Side-chain changes in a minibinder against a Swi5-dependent recombination DNA repair protein 1 homolog

The target was the Swi5-dependent recombination DNA repair protein 1 homolog from Branchiostoma floridae.

Target sequence: MQKMQPQKVEGDSIKYSTATTIDPCAYHKTMNKAGTQDTQTCMRKQEIGDLLAEKQKLQDVIDQNEEKLRRLNLIKHHKADLSKLQQLIVKWQQVSQQVLLQLQERAPADQRPTLGQLMDHMGIDENILQLDREQDCFN

Starting binder sequence: DEEEEEEDEEEDEEDEEEIKILKMLSKLLMKKRKPYKKILKELIKFLRKIIKSLPKKSDEGDDDIGELLKEVKDLLKELEKELEEIEKAEKKQ

In silico complex, binder last:
């Protein structure tokens, strides 16, 4: 572990200590570093491989989070759509019941149909409006 | 259809638990949406019959019918818009 401690900022003092050039032929030093470079090259390849693996793990996490976000957005939109549809159905039931009651009321008294007869004539499923055929009313 | 239960039972990671919950909620919401499209089509069909069946002329004191016809037409437009949005969303799948 070398210091790389520059001891100090002072930096220039680095050269004191060892005059690392002691063995120096610059080429000898280079060859020492070449031997060290073979080890460092192997270590560097391992470090690069480790970084690529970590990048892939992070990418997998990102991909998972994006899928979760997509699912949450779908759930959010479905809940809003469901609430809107329920409100429309209630509104439709109220308007449809009002129409049928008005049609019944406006029929001549001697020919006044029941609500069930009106809905049957129009081909409308009585279950959609919660018709009580026996009491001739809506529930 | 045991196959859907087998899909639900895969549980390896903490992230998997969260995804399992989201899958269950999405499946539940999709089940509720299917009948709504069918219901919307029936509601629209009914309102179109209503518009054809309502008196076109006012008898005496027909303000209630005119107002009701407007409500019916406005509601029909809302239902048609909602059905269009649902069909548009299905195409994006």
């Amino acid at each position: 572990m070398q210091k790389m401690q520059p001891q100090k900022v002072e930096g220039d003092s680095i050269k004191y200590s060892t005059a690392t050039t002691i063995d120096p032929c610059a080429y000898h030093k280079t060859m020492n570093k070449a031997g060290t470079q073979d080890t460092q090259t192997c270590m560097r390849k391992q470090e690069i491989g480790d970084l690529l693996a970590e990048k892939q793990k992070l990418q997998d996490v990102i991909d998972q989070n994006e899928e979760k976000l997509r699912r949450l957005n779908l759930i959010k939109h479905h809940k809003a759509d469901l609430s809107k549809l329920q409100q429309l159905i209630v509104k439709w039931q109220q308007v449809s019941q009002q129409v049928l009651l008005q049609l019944q009321e406006r029929a001549p008294a001697d020919q006044r149909p029941t609500l069930g007869q009106l809905m049957d004539h129009m081909g409308i499923d009585e279950n959609i409006l919660q018709l009580d055929r026996e009491q001739d009313c809506f529930n | 259809d045991e196959e859907e239960e087998e899909e639900d039972e895969e549980e390896d990671e903490e992230d998997e638990e969260e995804i399992k919950i989201l899958k269950m909620l999405s499946k539940l919401l999709m089940k509720k949406r299917k009948p709504y499209k069918k219901i919307l089509k029936e509601l629209i069909k009914f309102l179109r019959k209503i518009i054809k069946s309502l008196p076109k002329k006012s008898d005496e004191g027909d303000d209630d019918i005119g107002e009701l016809l407007k409500e019916v037409k406005d509601l029909l437009k809302e239902l048609e818009k909602e059905l269009e949005e649902i069909e548009k969303a299905e195409k994006k799948q």

All structures and outcomes below were predicted by a model, not measured, and real binding may differ.

1. The first variant introduced E71S into the starting design, the current lead. Glu71, in the binder's second helix, only grazed target Val95 and Gln98. The change was predicted to be tolerated, and the lead was unchanged. Serine made no lasting target contact, suggesting that the glutamate had contributed little.

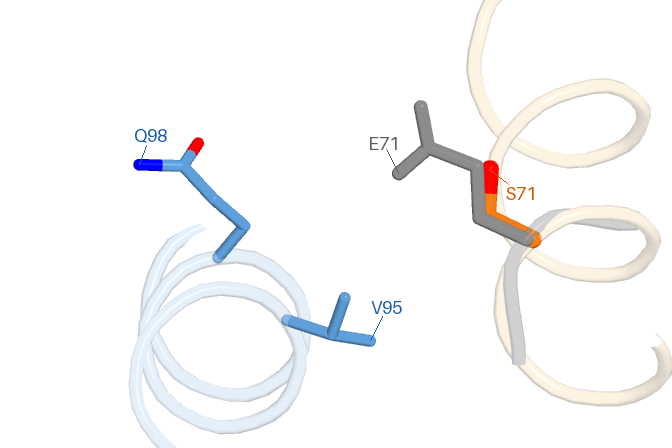
E71S beside target Val95 and Gln98, with the old side chain in gray, the new one in orange and target residues in blue. These views use one predicted model apiece and draw its polar contacts as dashes; the text goes by what most predictions agree on, which may be fewer bonds.

2. S26R replaced a first-helix serine lying at the edge of contact with target Arg71 and Ile75. This variant came out behind in the prediction and was dropped. Arginine reached target Leu74 and hydrogen-bonded to His78, but placing a positive charge near Arg71 may have cost more than these contacts returned.

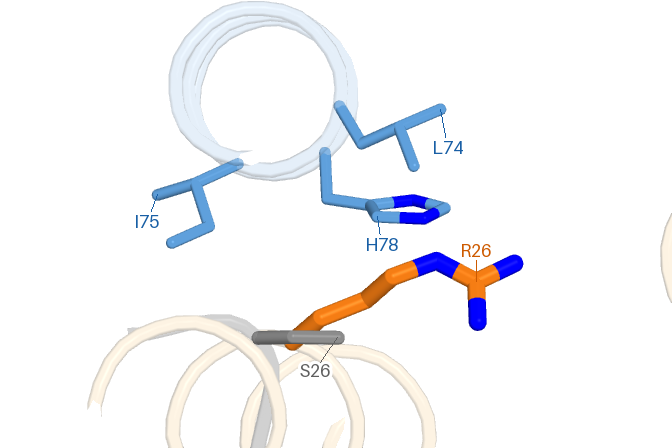
S26R with target Leu74, Ile75 and His78.

3. E82Q neutralized a second-helix glutamate that lay against target Lys84, Leu85 and Leu88 and formed a salt bridge with Lys84. Predicted to be advantageous, it became the current lead. Glutamine kept all three packing contacts without the salt bridge, and binder Arg33 and Tyr36 gained contacts with target Leu82 and Ile89, respectively. A neutral amide may sit more comfortably beside two leucines and the target's acidic Asp81.

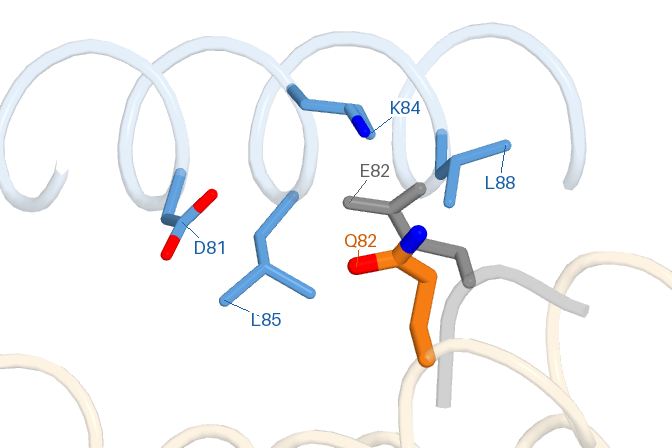
E82Q with target Asp81, Lys84, Leu85 and Leu88.

4. D62E lengthened an aspartate in the binder's connecting loop that paired with target Arg106. The change was predicted to be harmless but was not adopted. Glutamate found no steady partner, so the salt bridge appeared dispensable.

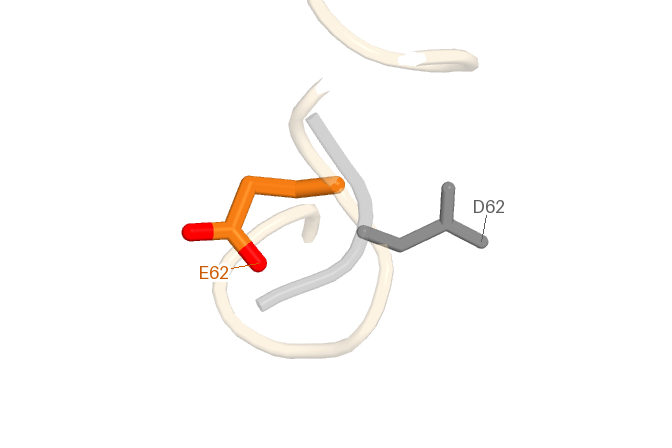
D62E, with the old binder superimposed on the new pose and no target residue near enough to draw.

5. S26I altered binder Ser26, which in the current lead hydrogen-bonded to target His78. The two designs came out level in the prediction, and serine stayed. Isoleucine rested against target Arg71, Leu74 and Ile75, perhaps trading the hydrogen bond for packing of similar value. Its acceptance suggested that arginine's difficulty here had been charge or length.

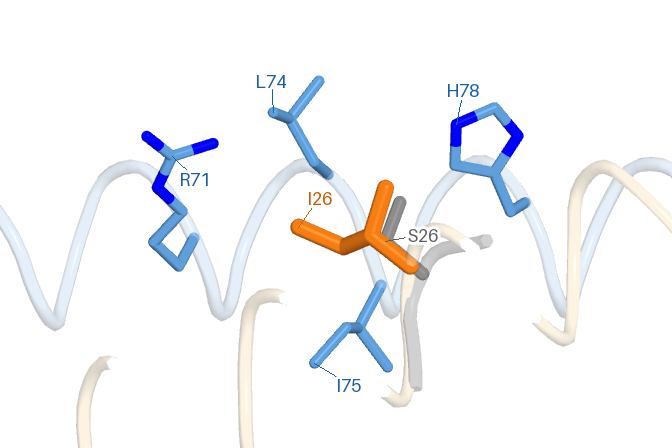
S26I with target Arg71, Leu74, Ile75 and His78.

6. L75I changed the branching of a second-helix leucine that touched target Lys91, Trp92 and Val95. It was neither superior nor inferior by the score and was set aside. Isoleucine met the same three residues, as might be expected of an equally large hydrophobic side chain.

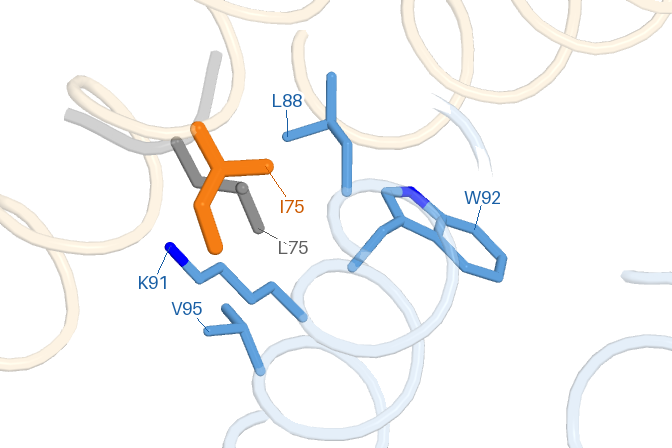
L75I with target Leu88, Lys91, Trp92 and Val95.

7. R33L replaced a first-helix arginine that formed a salt bridge with target Asp81 and leaned on Leu82. The change was predicted to stabilize the complex, and E82Q+R33L became the current lead. Leucine packed against target His78, Asp81 and Leu82, probably covering this partly nonpolar patch better than a flexible, charged chain. Binder Gln82 and Gln93 also gained hydrogen bonds to target Asp81 and His78, respectively.

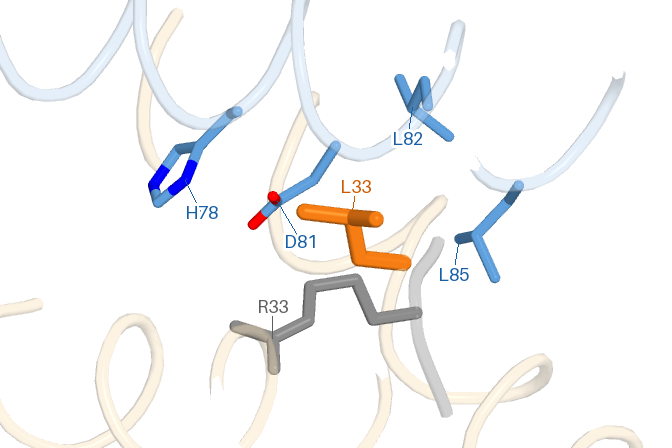
R33L with target His78, Asp81, Leu82 and Leu85.

8. E18D shortened a first-helix glutamate that lay along target Lys68 and paired with its charge. The prediction found it tolerated, though it was not retained. Aspartate preserved both interactions, presumably because the flexible lysine could reach either acid.

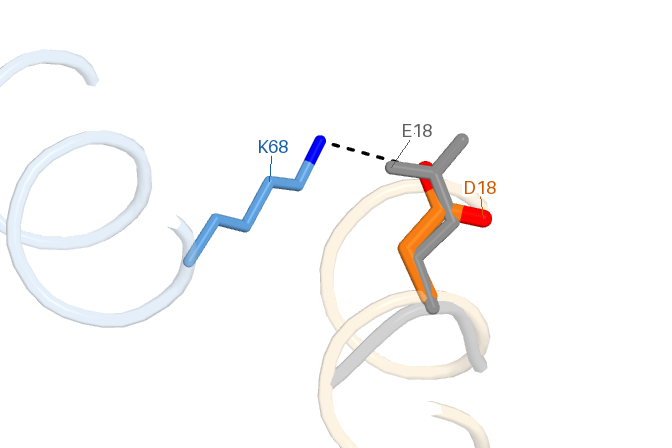
E18D with target Lys68.

9. F46Y added a hydroxyl to a first-helix phenylalanine that sat against target Trp92, Ser96 and Ile124. This was predicted to be severely damaging and was rejected. Tyrosine left all three partners for target Leu103, His121 and Met122, while binder Asp15 and Glu78 lost contacts elsewhere. The largely hydrophobic site probably could not accommodate the hydroxyl, forcing a different fit.

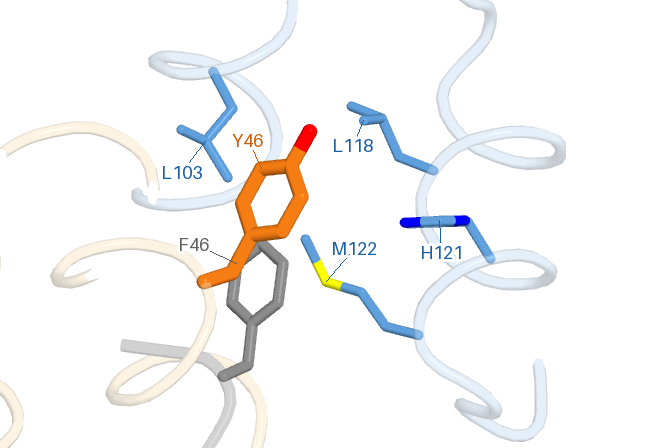
F46Y with target Leu103, Leu118, His121 and Met122, the old binder superimposed on the new pose.

10. L22V shortened a first-helix leucine nestled among target Lys68, Arg71, Leu72 and Ile75. The variant was inferior by the score, so leucine remained. Valine no longer reached Lys68, and binder Ile19 lost touch with target Glu67. The smaller side chain likely left the site underfilled.

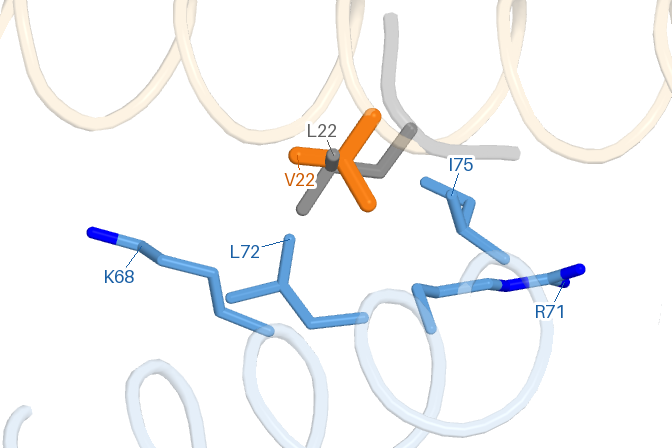
L22V with target Lys68, Arg71, Leu72 and Ile75.

11. L22Q put a polar amide in place of the same leucine, amid the same four target residues. It was predicted to destabilize the complex strongly and was discarded. Glutamine, like valine, touched only Arg71, Leu72 and Ile75. Its larger penalty therefore suggested a cost for burying polar atoms against Leu72 and Ile75.

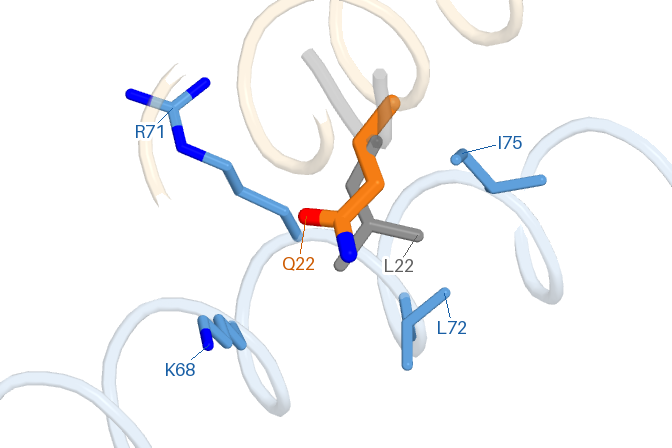
L22Q with target Lys68, Arg71, Leu72 and Ile75.

12. E78Y replaced a second-helix glutamate that formed salt bridges with target Lys84 and Lys91 and rested on Leu88. The variant fell far behind in the prediction and was not kept. Tyrosine retained only the Leu88 contact, and binder Leu40, Phe46 and Leu68 each lost a target partner. The lost charge, the bulky ring or both could have been responsible.

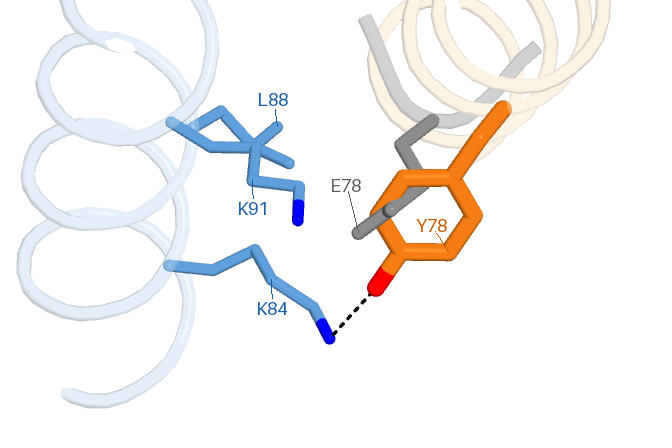
E78Y with target Lys84, Leu88 and Lys91.

13. D62A removed the loop carboxylate that paired with target Arg106. The change was predicted to be neutral, leaving the current lead in place. Alanine had no persistent target contact, a second indication that this salt bridge mattered little.

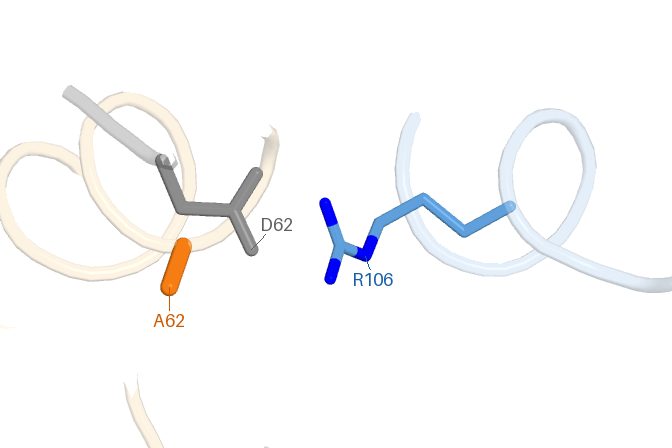
D62A with target Arg106.

14. A89S added a hydroxyl late in the binder's second helix, where alanine just brushed target His78 and Asp81. It ranked alongside the current lead by the score and was not carried forward. Serine hydrogen-bonded to Asp81, but at the rim of the interface such a bond may merely replace one with water.

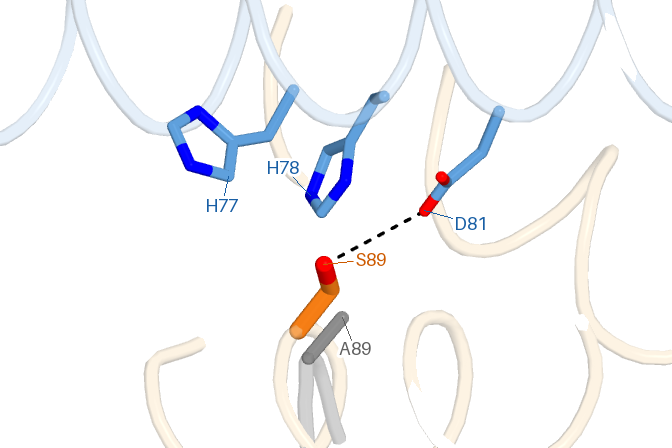
A89S with target His77, His78 and Asp81.

15. L75N made binder Leu75, which packed against target Lys91, Trp92 and Val95, polar. The model predicted it to be harmless, and the current lead stood. Asparagine touched only Trp92, and several first-helix contacts were rearranged. The contacts did not explain why this loss of packing was tolerated.

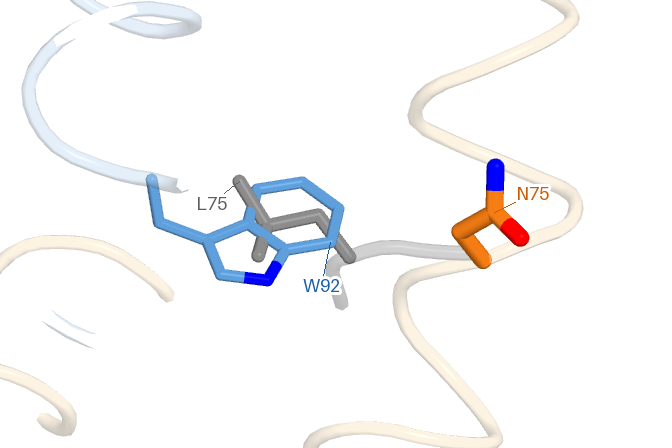
L75N with target Trp92, the old binder superimposed on the new pose.

16. P55G replaced a binder loop proline that had no steady contact with the target. Neither gain nor loss was predicted, and proline was kept. Glycine also stayed clear of the target. Binder Asp64 gained a salt bridge with target Arg106, possibly through a looser loop.

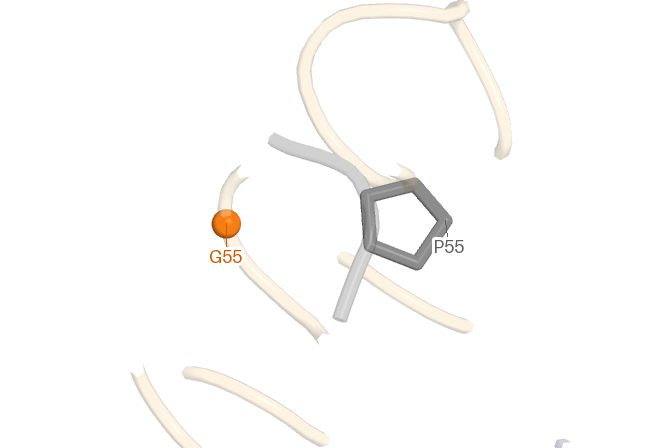
P55G, with the old binder superimposed on the new pose and no target residue within drawing range.

17. Q93E gave a negative charge to the binder's last residue, which hydrogen-bonded to target His78. This variant came out even in the prediction and was not adopted. Glutamate kept that bond and added a salt bridge with target Arg71, but an ion pair at a mobile chain end is probably worth little.

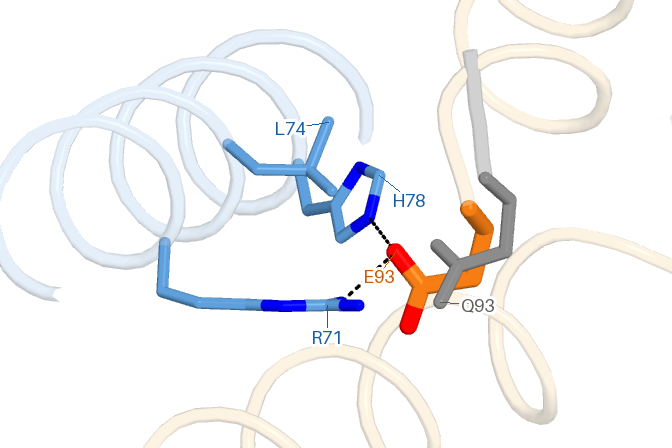
Q93E with target Arg71, Leu74 and His78.

18. E78Q neutralized binder Glu78, the partner of target Lys84, Lys91 and Leu88. It was predicted to be tolerated, without displacing the current lead. Like tyrosine, glutamine lost both salt bridges and kept the Leu88 contact. The tyrosine's penalty thus more likely came from its bulk or shape than from the missing charge.

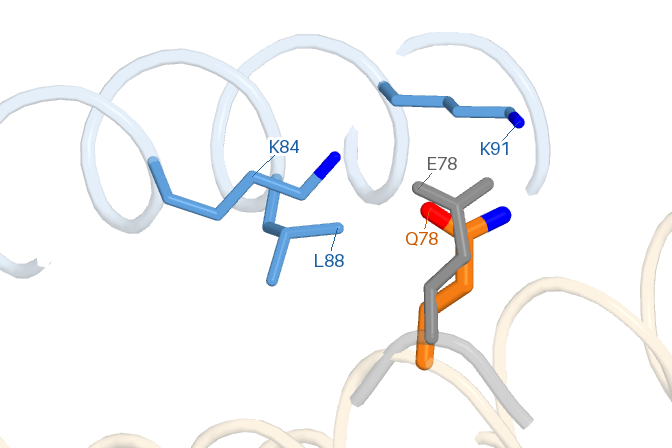
E78Q with target Lys84, Leu88 and Lys91.

19. K23R exchanged a first-helix lysine that lay against target Arg71 despite their like charges. No clear difference was predicted, and lysine remained. Arginine added a salt bridge with target Glu67 but stayed close to Arg71, so any repulsion presumably persisted.

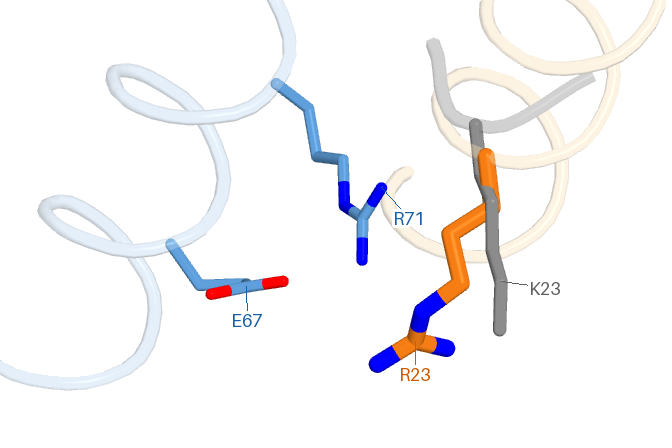
K23R with target Glu67 and Arg71.

The best design overall was E82Q+R33L, which was far superior to the starting binder by the score and had a confidently predicted interface.

Final binder sequence: DEEEEEEDEEEDEEDEEEIKILKMLSKLLMKKLKPYKKILKELIKFLRKIIKSLPKKSDEGDDDIGELLKEVKDLLKELEKQLEEIEKAEKKQ

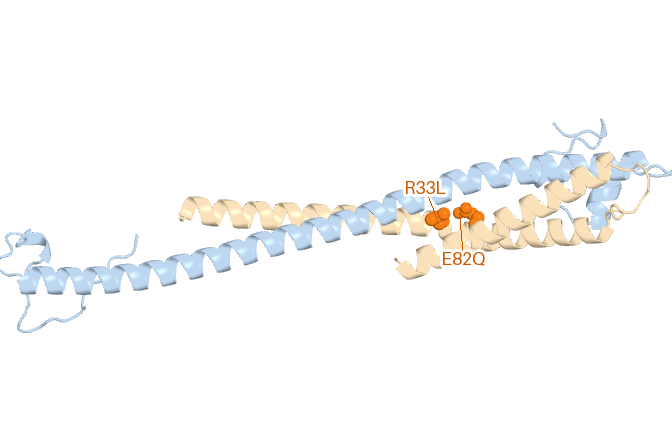
The final complex, with the target in pale blue, the binder in pale orange and the side chains that differ from the start as orange spheres.

The predictions favored a binder that covered the target's nonpolar helical surfaces with well-fitted hydrophobic side chains. They preferred leucine at binder position 22, against target Leu72 and Ile75, and phenylalanine at 46, against Trp92 and Ile124. Leucine at 33, beside target His78 and Leu82, and neutral glutamine at 82, beside Leu85 and Leu88, each outperformed a residue that made a salt bridge. Binder Leu29, Tyr36, Leu43, Leu47 and Leu68 also lined the modelled interface but were never varied.

The predictions were more permissive elsewhere. Either acid served at binder position 18, glutamate or glutamine at 78, and leucine, isoleucine or asparagine at 75. The loop salt bridge to target Arg106 was dispensable, and extra polar contacts from binder positions 23, 89 and 93 brought no clear gain. The choices the model disfavored were valine or especially glutamine at binder position 22, arginine at 26, and tyrosine at either 46 or 78.